# Fitting a helical minibinder to S-adenosylmethionine decarboxylase

The binder in this study covered an open face of β-sheet on S-adenosylmethionine decarboxylase proenzyme. The strands there mix serines and histidines with hydrophobic side chains, while the surrounding loops offer phenylalanines and charged groups. The binder, 76 residues long, laid its second helix across this surface, with a little help from its first.

Target sequence: MGIHIIAEFLGVSPEKISKVEKLREILDRVVAKSNLHVISSSFHQFEPYGVSAVYLLSESHLSIHTWPEHSYAALDIFTCGKNGPAFKAFKLLVEELQPKTVKKKVIRREFLERKSGN

Starting binder: GMSAEEKAEVEARERRELMRTLAANQALIAELERRLQDPGLSSSEQPKIFAQIMAIYYEMAEYIFEFNMRKEARAQ

Modelled complex:
């Protein structure tokens, strides 16, 4: 089973989400503390502000897109496993980014190509 | 069902296939990232190229999810 968290953070301080350098420090800390294993990551700096970031994980992925001009971030965390690292990563992102409001949706995903007789 | 040896052989084959697929996709990402660093690239094209990188990441993430789920299913 996979856990997929889709969330919007409202009222995030722009200084935390405007530039790649700061956001990378935050995200690297979050994934490390969540026991997520990074295969690769890519970041893009929008001008004058705003970041898109994606992490490929051994457990699947994490992504975030920021709009500092609206104090807003959209994030997507997907991991394998029940009681999984996705909830821990989400909690740590809330602690790091300190949003005033969070909109969250949790989707449980099953792999439908399982062999007969499992 | 499969023996422990057979399960290990299937997992090893699937892992090799996954690694080969990830390597090919990472090469595509590297080319796209090189384009993002081209000083001749217009600022209106940058978001389009990064969206392509994102799509490749999501595709790779799906392959990883499938690999992990097949492995989990065999362990039951």
């Amino acid at each position: 089973m996979g856990i997929h968290i889709i969330a919007e953070f409202l009222g995030v301080s722009p200084e935390k989400i405007s530039k790649v350098e700061k956001l990378r420090e935050i995200l690297d800390r979050v994934v490390a503390k969540s026991n997520l294993h990074v295969i690769s990551s890519s970041f893009h700096q929008f001008e004058p502000y705003g970041v898109s970031a994606v992490y490929l994980l051994s457990e699947s992925h994490l992504s975030i897109h920021t709009w500092p001009e609206h104090s807003y971030a959209a994030l997507d965390i997907f991991t394998c496993g029940k009681n999984g690292p996705a909830f821990k990563a989400f909690k740590l992102l809330v602690e790091e980014l300190q949003p005033k409001t969070v909109k969250k949706k949790v989707i449980r995903r099953e792999f439908l190509e399982r062999k007969s007789g499992n | 069902g499969m023996s422990a040896e057979e399960k290990a052989e299937v997992e090893a084959r699937e892992r090799r296939e996954l690694m080969r697929t990830l390597a090919a996709n990472q090469a595509l990402i590297a080319e796209l990232e090189r384009r993002l660093q081209d000083p001749g690239l217009s600022s209106s094209e940058q978001p389009k190229i990064f969206a392509q990188i994102m799509a490749i990441y999501y595709e790779m993430a799906e392959y990883i999810f499938e690999f992990n789920m097949r492995k989990e299913a065999r362990a039951q």

All structures and outcomes here came from computation, not from experiment. Each trial mutated the parent sequence, meaning the best design so far, and was compared with it. Residues belong to the binder unless identified as the target's.

## Trial 1: Met54→Arg/Arg70→Lys

Met54→Arg/Arg70→Lys was predicted to be highly unfavorable for binding, and was discarded. Met54 had rested against target Val54 and His65, while Arg70 had leaned on target Phe111 and formed a salt bridge with target Glu113. The variant could not be placed reliably on the target, so its contacts are unknown. Burying a charge at 54 may have been costly, or lysine may have been a poor substitute at 70.

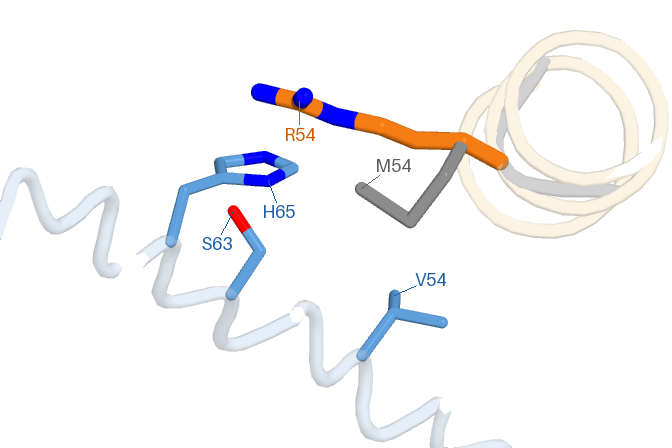
Met54→Arg, with the variant laid onto the parent's pose, showing the old side chain in gray, the new one in orange and target Val54, Ser63 and His65 in blue. Here and below, any dashes link polar atoms that lie close in one sampled model; the text goes by what most predictions agree on, which may be fewer bonds.

## Trial 2: Met60→Leu/Ala73→Arg

With Met60→Leu/Ala73→Arg in place, the binder was expected to bind better, and this became the parent sequence. Leu60 sat against target Leu56, as methionine had. Ala73 had made no lasting contact, whereas arginine reached target Phe111. Either the less flexible leucine or the added cover on that aromatic ring could have helped.

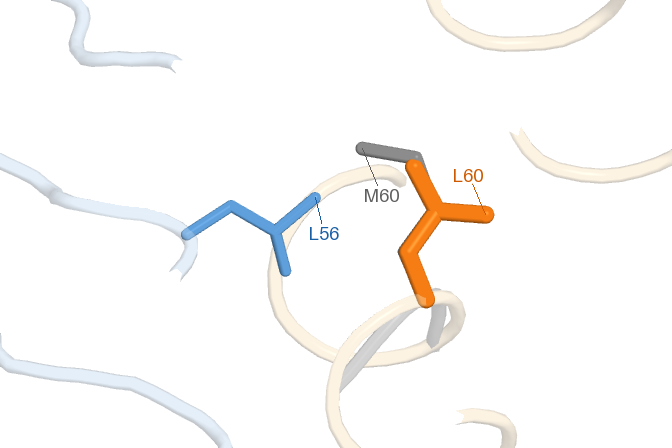
Met60→Leu beside target Leu56.

## Trial 3: Pro47→Arg

The Pro47→Arg variant was a keeper, predicted to bind better. In the parent sequence, proline only grazed target His44; arginine lay against target Phe46. Target His44 also gained packing from Leu36 and a hydrogen bond from Gln46, though Glu72 lost its hydrogen bond to the backbone of target Met1. Arginine's long side chain suits an aromatic face, and removing a proline may also have let the helix settle.

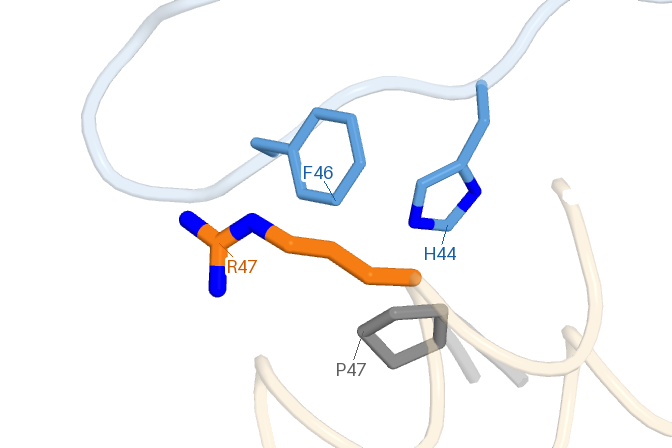
Pro47→Arg with target His44 and Phe46.

## Trial 4: Tyr57→Thr/Ala61→Gly/Glu66→Asp

Tyr57→Thr/Ala61→Gly/Glu66→Asp was computed to be neutral for binding, so the parent sequence stayed. Tyr57 had spanned two target strands, hydrogen bonding along Ser40 to Ser42 and covering Val54 to Leu56. Threonine kept only target Val54 and Leu56. Gly61 traded alanine's packing on target Ser60 and His61 for a backbone hydrogen bond to that serine, and Asp66 stayed on target Phe111. New packing of Tyr58 on target Ser63 and Phe65 on target Cys80 may have helped offset the losses.

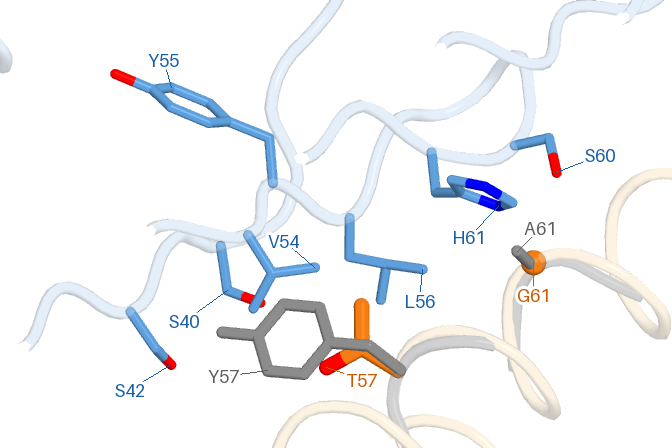
Tyr57→Thr/Ala61→Gly among target residues including Ser42, Val54, Leu56 and Ser60.

## Trial 5: Glu33→Asp/Phe50→Gln/Glu62→Gly

Once Glu33→Asp/Phe50→Gln/Glu62→Gly was made, the binder was predicted to bind far worse, and the mutations were dropped. Glu33 had hydrogen bonded to target Ser42, Phe50 had nestled among target Ser42, Phe43, His44 and Ser52, and Glu62 had paired with target Arg109. No trustworthy arrangement of the complex emerged. Losing the aromatic ring, losing the salt bridge and shortening the side chain at 33 were all plausible causes.

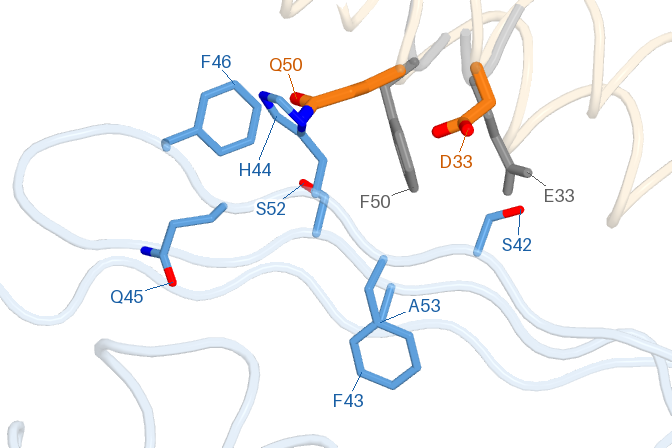
Glu33→Asp/Phe50→Gln overlaid on the parent's pose, near target Ser42, Phe43, His44 and Ser52.

## Trial 6: Ile53→Val/Tyr58→Lys

The Ile53→Val/Tyr58→Lys variant brought no predicted gain or loss, and was set aside. Both side chains at 53 merely brushed target Ser42. Lys58 kept tyrosine's contact with target His61 but replaced its hydrogen bond to target Ser63 with a salt bridge to target Asp76, apparently an even exchange.

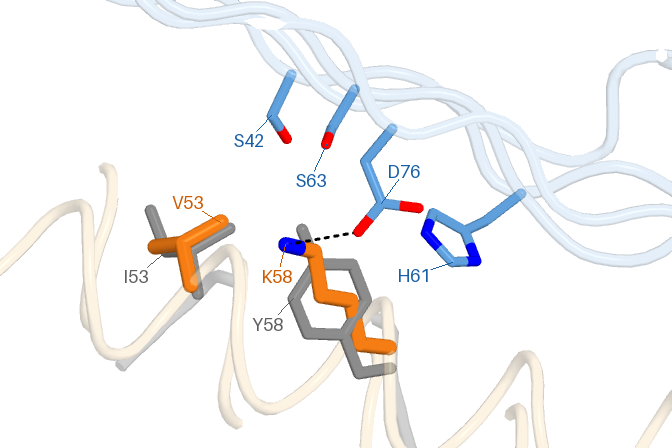
Ile53→Val/Tyr58→Lys with target Ser42, His61, Ser63 and Asp76.

## Trial 7: Ser43→Tyr/Ala61→Gly/Glu66→Asp

Ser43→Tyr/Ala61→Gly/Glu66→Asp was favorable for modelled binding and was carried forward. Serine had hardly reached target Phe46, but tyrosine packed against it. Gly61 again swapped side-chain packing for a backbone hydrogen bond to target Ser60, and Asp66 remained on target Phe111. Phe50, Tyr58 and Phe65 gained contacts with target Ala53, Ser63 and Cys80, respectively. The new aromatic pairing is an appealing explanation, but the neutral trial 4 variant differed from this one at both 43 and 57, so Tyr43 was not isolated.

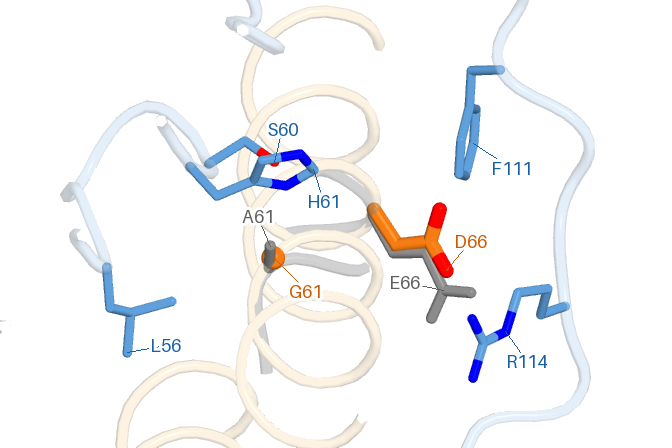
Ala61→Gly/Glu66→Asp near target Ser60, His61, Phe111 and Arg114.

## Trial 8: Gln26→Ile/Tyr57→Phe

Given Gln26→Ile/Tyr57→Phe, the binder was expected to bind worse, so neither mutation was kept. Ile26 gave up glutamine's faint contact with target Ile39 and Ser40. Phe57 preserved tyrosine's packing but lost its hydrogen bonds to target Ser41 and Ser42. Threonine had also lacked those bonds in trial 4, without a net penalty. Perhaps the trouble was covering polar groups with a ring that could not satisfy them, or perhaps it lay at 26.

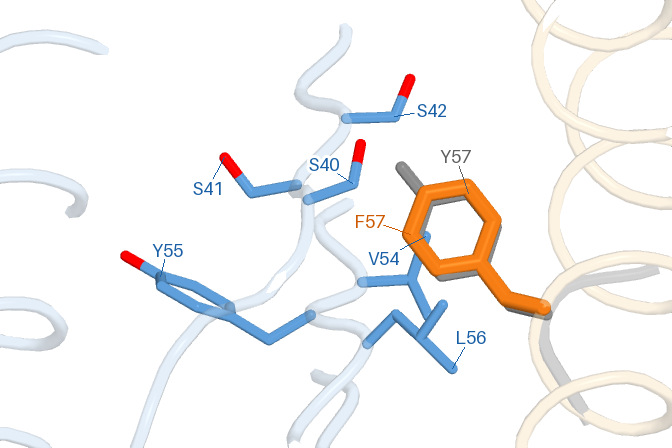
Tyr57→Phe against target Ser40 to Ser42 and Val54 to Leu56.

## Trial 9: Tyr43→Arg/Leu60→Val/Arg70→Phe

The Tyr43→Arg/Leu60→Val/Arg70→Phe variant was one to drop, with far worse predicted binding. Arg43 stayed on target Phe46 and added a hydrogen bond to the backbone of target Glu47, while Val60 still met target Leu56. Phe70, however, lost arginine's hold on target Phe111, and Asp66 came off that ring too. This made position 70 the likeliest cause, though not a proven one.

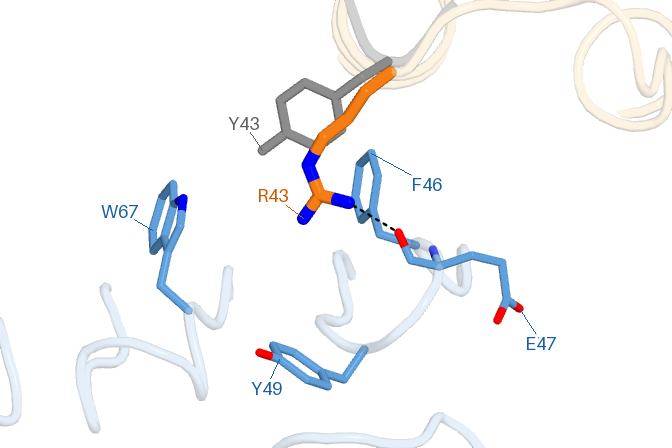
Tyr43→Arg with target Phe46, Glu47, Tyr49 and Trp67.

## Trial 10: Tyr43→Gln/Tyr57→Thr/Asp66→Glu/Arg73→Leu

Tyr43→Gln/Tyr57→Thr/Asp66→Glu/Arg73→Leu was neutral for predicted binding and was not adopted. Gln43 kept contact with target Phe46 and hydrogen bonded to the backbone of target Glu47. Thr57 again let go of the target's serines while holding its Val54 and Leu56. Positions 66 and 73 both stayed on target Phe111, but leucine could not maintain arginine's salt bridge to target Glu113. The effects may have been small, or may have cancelled.

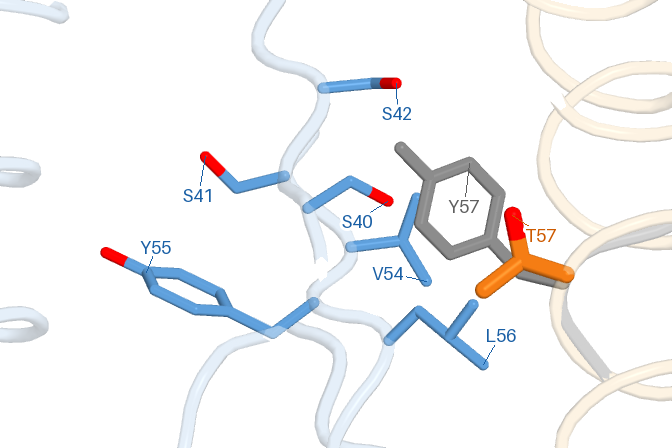
Tyr57→Thr facing target Ser40 to Ser42 and Val54 to Leu56.

## Trial 11: Tyr63→Glu

With Tyr63→Glu, the binder was computed to bind about equally well, and the parent sequence stood. Neither side chain engaged the target consistently, which probably explains why even a new charge mattered little. Phe65 picked up target Met1 without evident benefit.

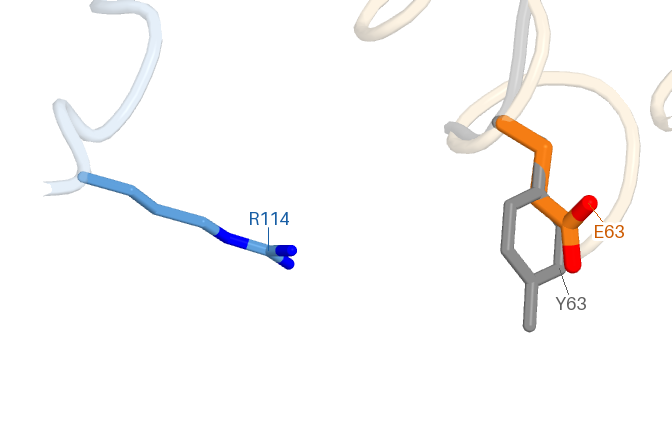
Tyr63→Glu shown with target Arg114.

## Trial 12: Tyr57→Ile

The Tyr57→Ile variant neither gained nor lost in predicted binding, and was left behind. Isoleucine shed tyrosine's hydrogen bonds and touched only target Val54 and Leu56, while Phe50 gained contact with target His65. This single mutation showed that tyrosine was dispensable in the model. A compact side chain on the hydrophobic patch seemed to be enough.

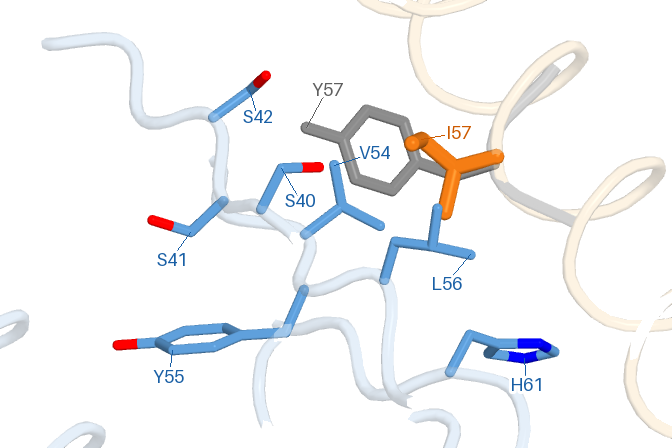
Tyr57→Ile among target residues including Ser42, Val54, Leu56 and His61.

## Trial 13: Met54→Val/Tyr57→Thr/Tyr58→Lys/Tyr63→His

Met54→Val/Tyr57→Thr/Tyr58→Lys/Tyr63→His was predicted to be favorable for binding, and all four entered the parent sequence. Met54 had touched target Val54, Ser63 and His65; the binder's new valine touched only the first of these. Thr57 withdrew to target Val54 and Leu56. Lys58 left target Ser63, stayed on target His61 and formed a salt bridge with target Asp76. Position 63 remained off the interface, and Glu62 gained packing on target Phe78.

Thr57 and Lys58 had each appeared in neutral variants. Slimming several neighbors together may have seated the helix better, but no single mutation could claim the gain.

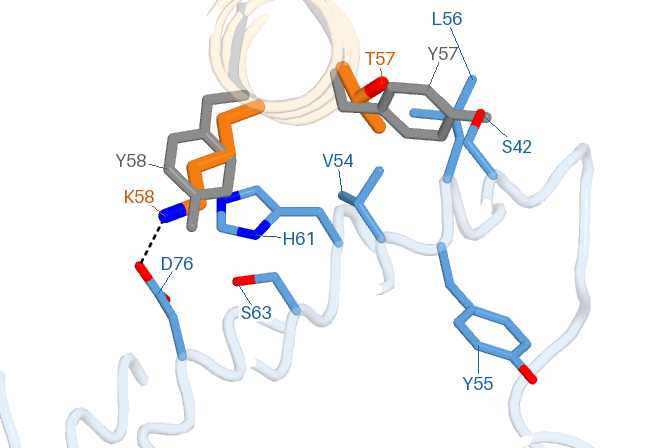
Tyr57→Thr/Tyr58→Lys near target Val54, Leu56, His61, Ser63 and Asp76.

## Trial 14: Arg34→Glu/Leu60→Met

After Arg34→Glu/Leu60→Met, the binder was expected to bind about as well as before, so the parent sequence was retained. Position 34 made no persistent contact with either charge. Met60 met target Leu56 just as leucine had, suggesting that either suited this hydrophobic spot. Gln46 lost its packing on target His44, and Met69 on target Cys80, at no apparent net cost.

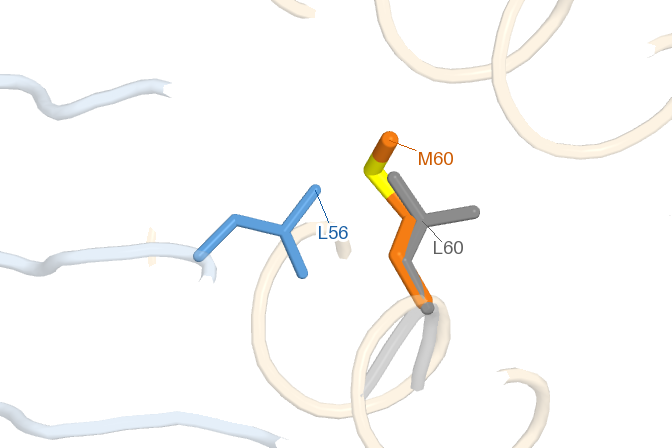
Leu60→Met beside target Leu56.

## Trial 15: Asp66→Glu

The Asp66→Glu variant was a draw in modelled binding and was not kept. Both acids lay against target Phe111 and formed a salt bridge with target Arg114. The longer glutamate also packed against that arginine, but with the charge pair already made, the extra reach seemed to add little.

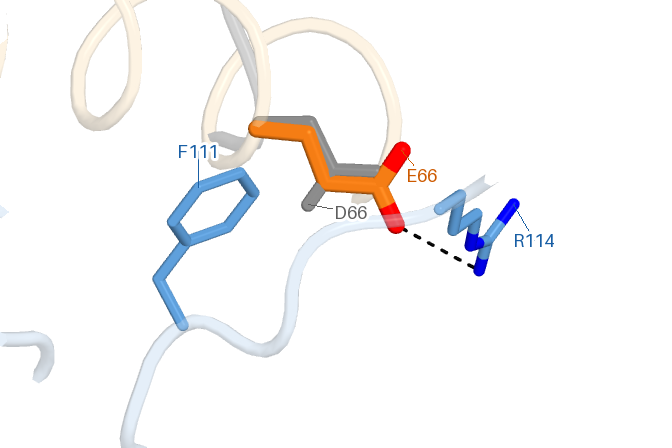
Asp66→Glu with target Phe111 and Arg114.

## Trial 16: Leu36→Ile/Glu72→Gln/Arg73→Lys

Leu36→Ile/Glu72→Gln/Arg73→Lys was computed to be neutral for binding, leaving the parent sequence unchanged. Ile36 took over leucine's contact with target His44, although Gln46 stopped packing there. Gln72 lost a glancing contact with target Met1. Arg73 had only skimmed target Phe111 and Glu113 in this parent, and lysine formed a salt bridge with the latter. Exposed charge pairs compete with water, which may have limited the benefit.

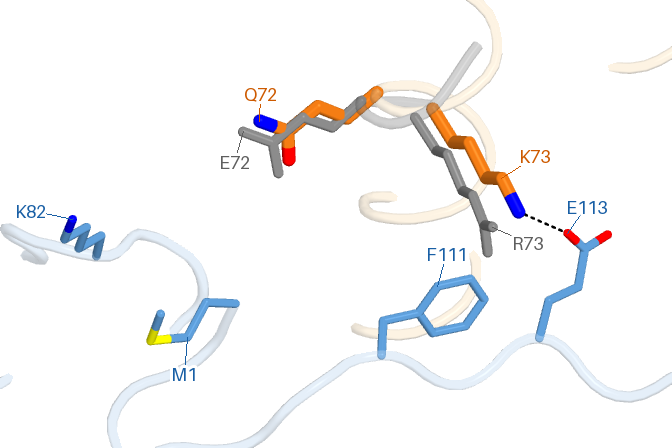
Glu72→Gln/Arg73→Lys with target Met1, Lys82, Phe111 and Glu113.

## The resulting design

The best design came from trial 13, and its predicted binding was far better than that of the starting binder. It carried Ser43→Tyr/Pro47→Arg/Met54→Val/Tyr57→Thr/Tyr58→Lys/Met60→Leu/Ala61→Gly/Tyr63→His/Glu66→Asp/Ala73→Arg.

Final binder: GMSAEEKAEVEARERRELMRTLAANQALIAELERRLQDPGLSYSEQRKIFAQIVAITKELGEHIFDFNMRKERRAQ

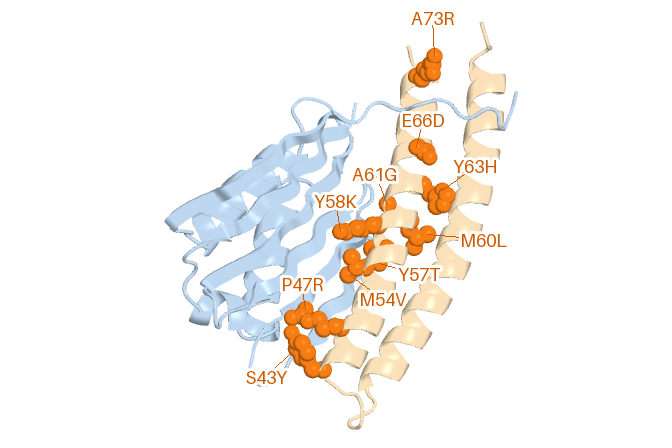
The final complex, with the target pale blue, the binder pale orange and side chains that differ from the start as orange spheres.

## What this target wants from a binder

The predictions favored a helix with a largely hydrophobic stripe against the sheet: aromatic Phe50 beside target Phe43 and His44, compact valine and threonine at 54 and 57 over target Val54, and leucine or methionine at 60 on target Leu56. Ile64, Phe65 and Met69 extended that stripe toward target Cys80 and Phe111, and Asn68 bonded to the backbone of target Ser58, though these positions were never varied. At the other end, the predictions favored large side chains on target Phe46, most clearly arginine at 47, with tyrosine at 43 alongside.

Around the stripe, the preferred design matched the target's charges: Lys58 to target Asp76, Glu62 to target Arg109, either acid at 66 to target Arg114, and Arg70 to target Glu113. Glu33, Gln46 and the Gly61 backbone supplied hydrogen bonds to target Ser42, His44 and Ser60, respectively.

The warnings all came from combined mutations, so they are less certain. The predictions disfavored variants that replaced Arg70, put a charge at 54, paired Phe57 with Ile26, or changed Glu33, Phe50 and Glu62 together.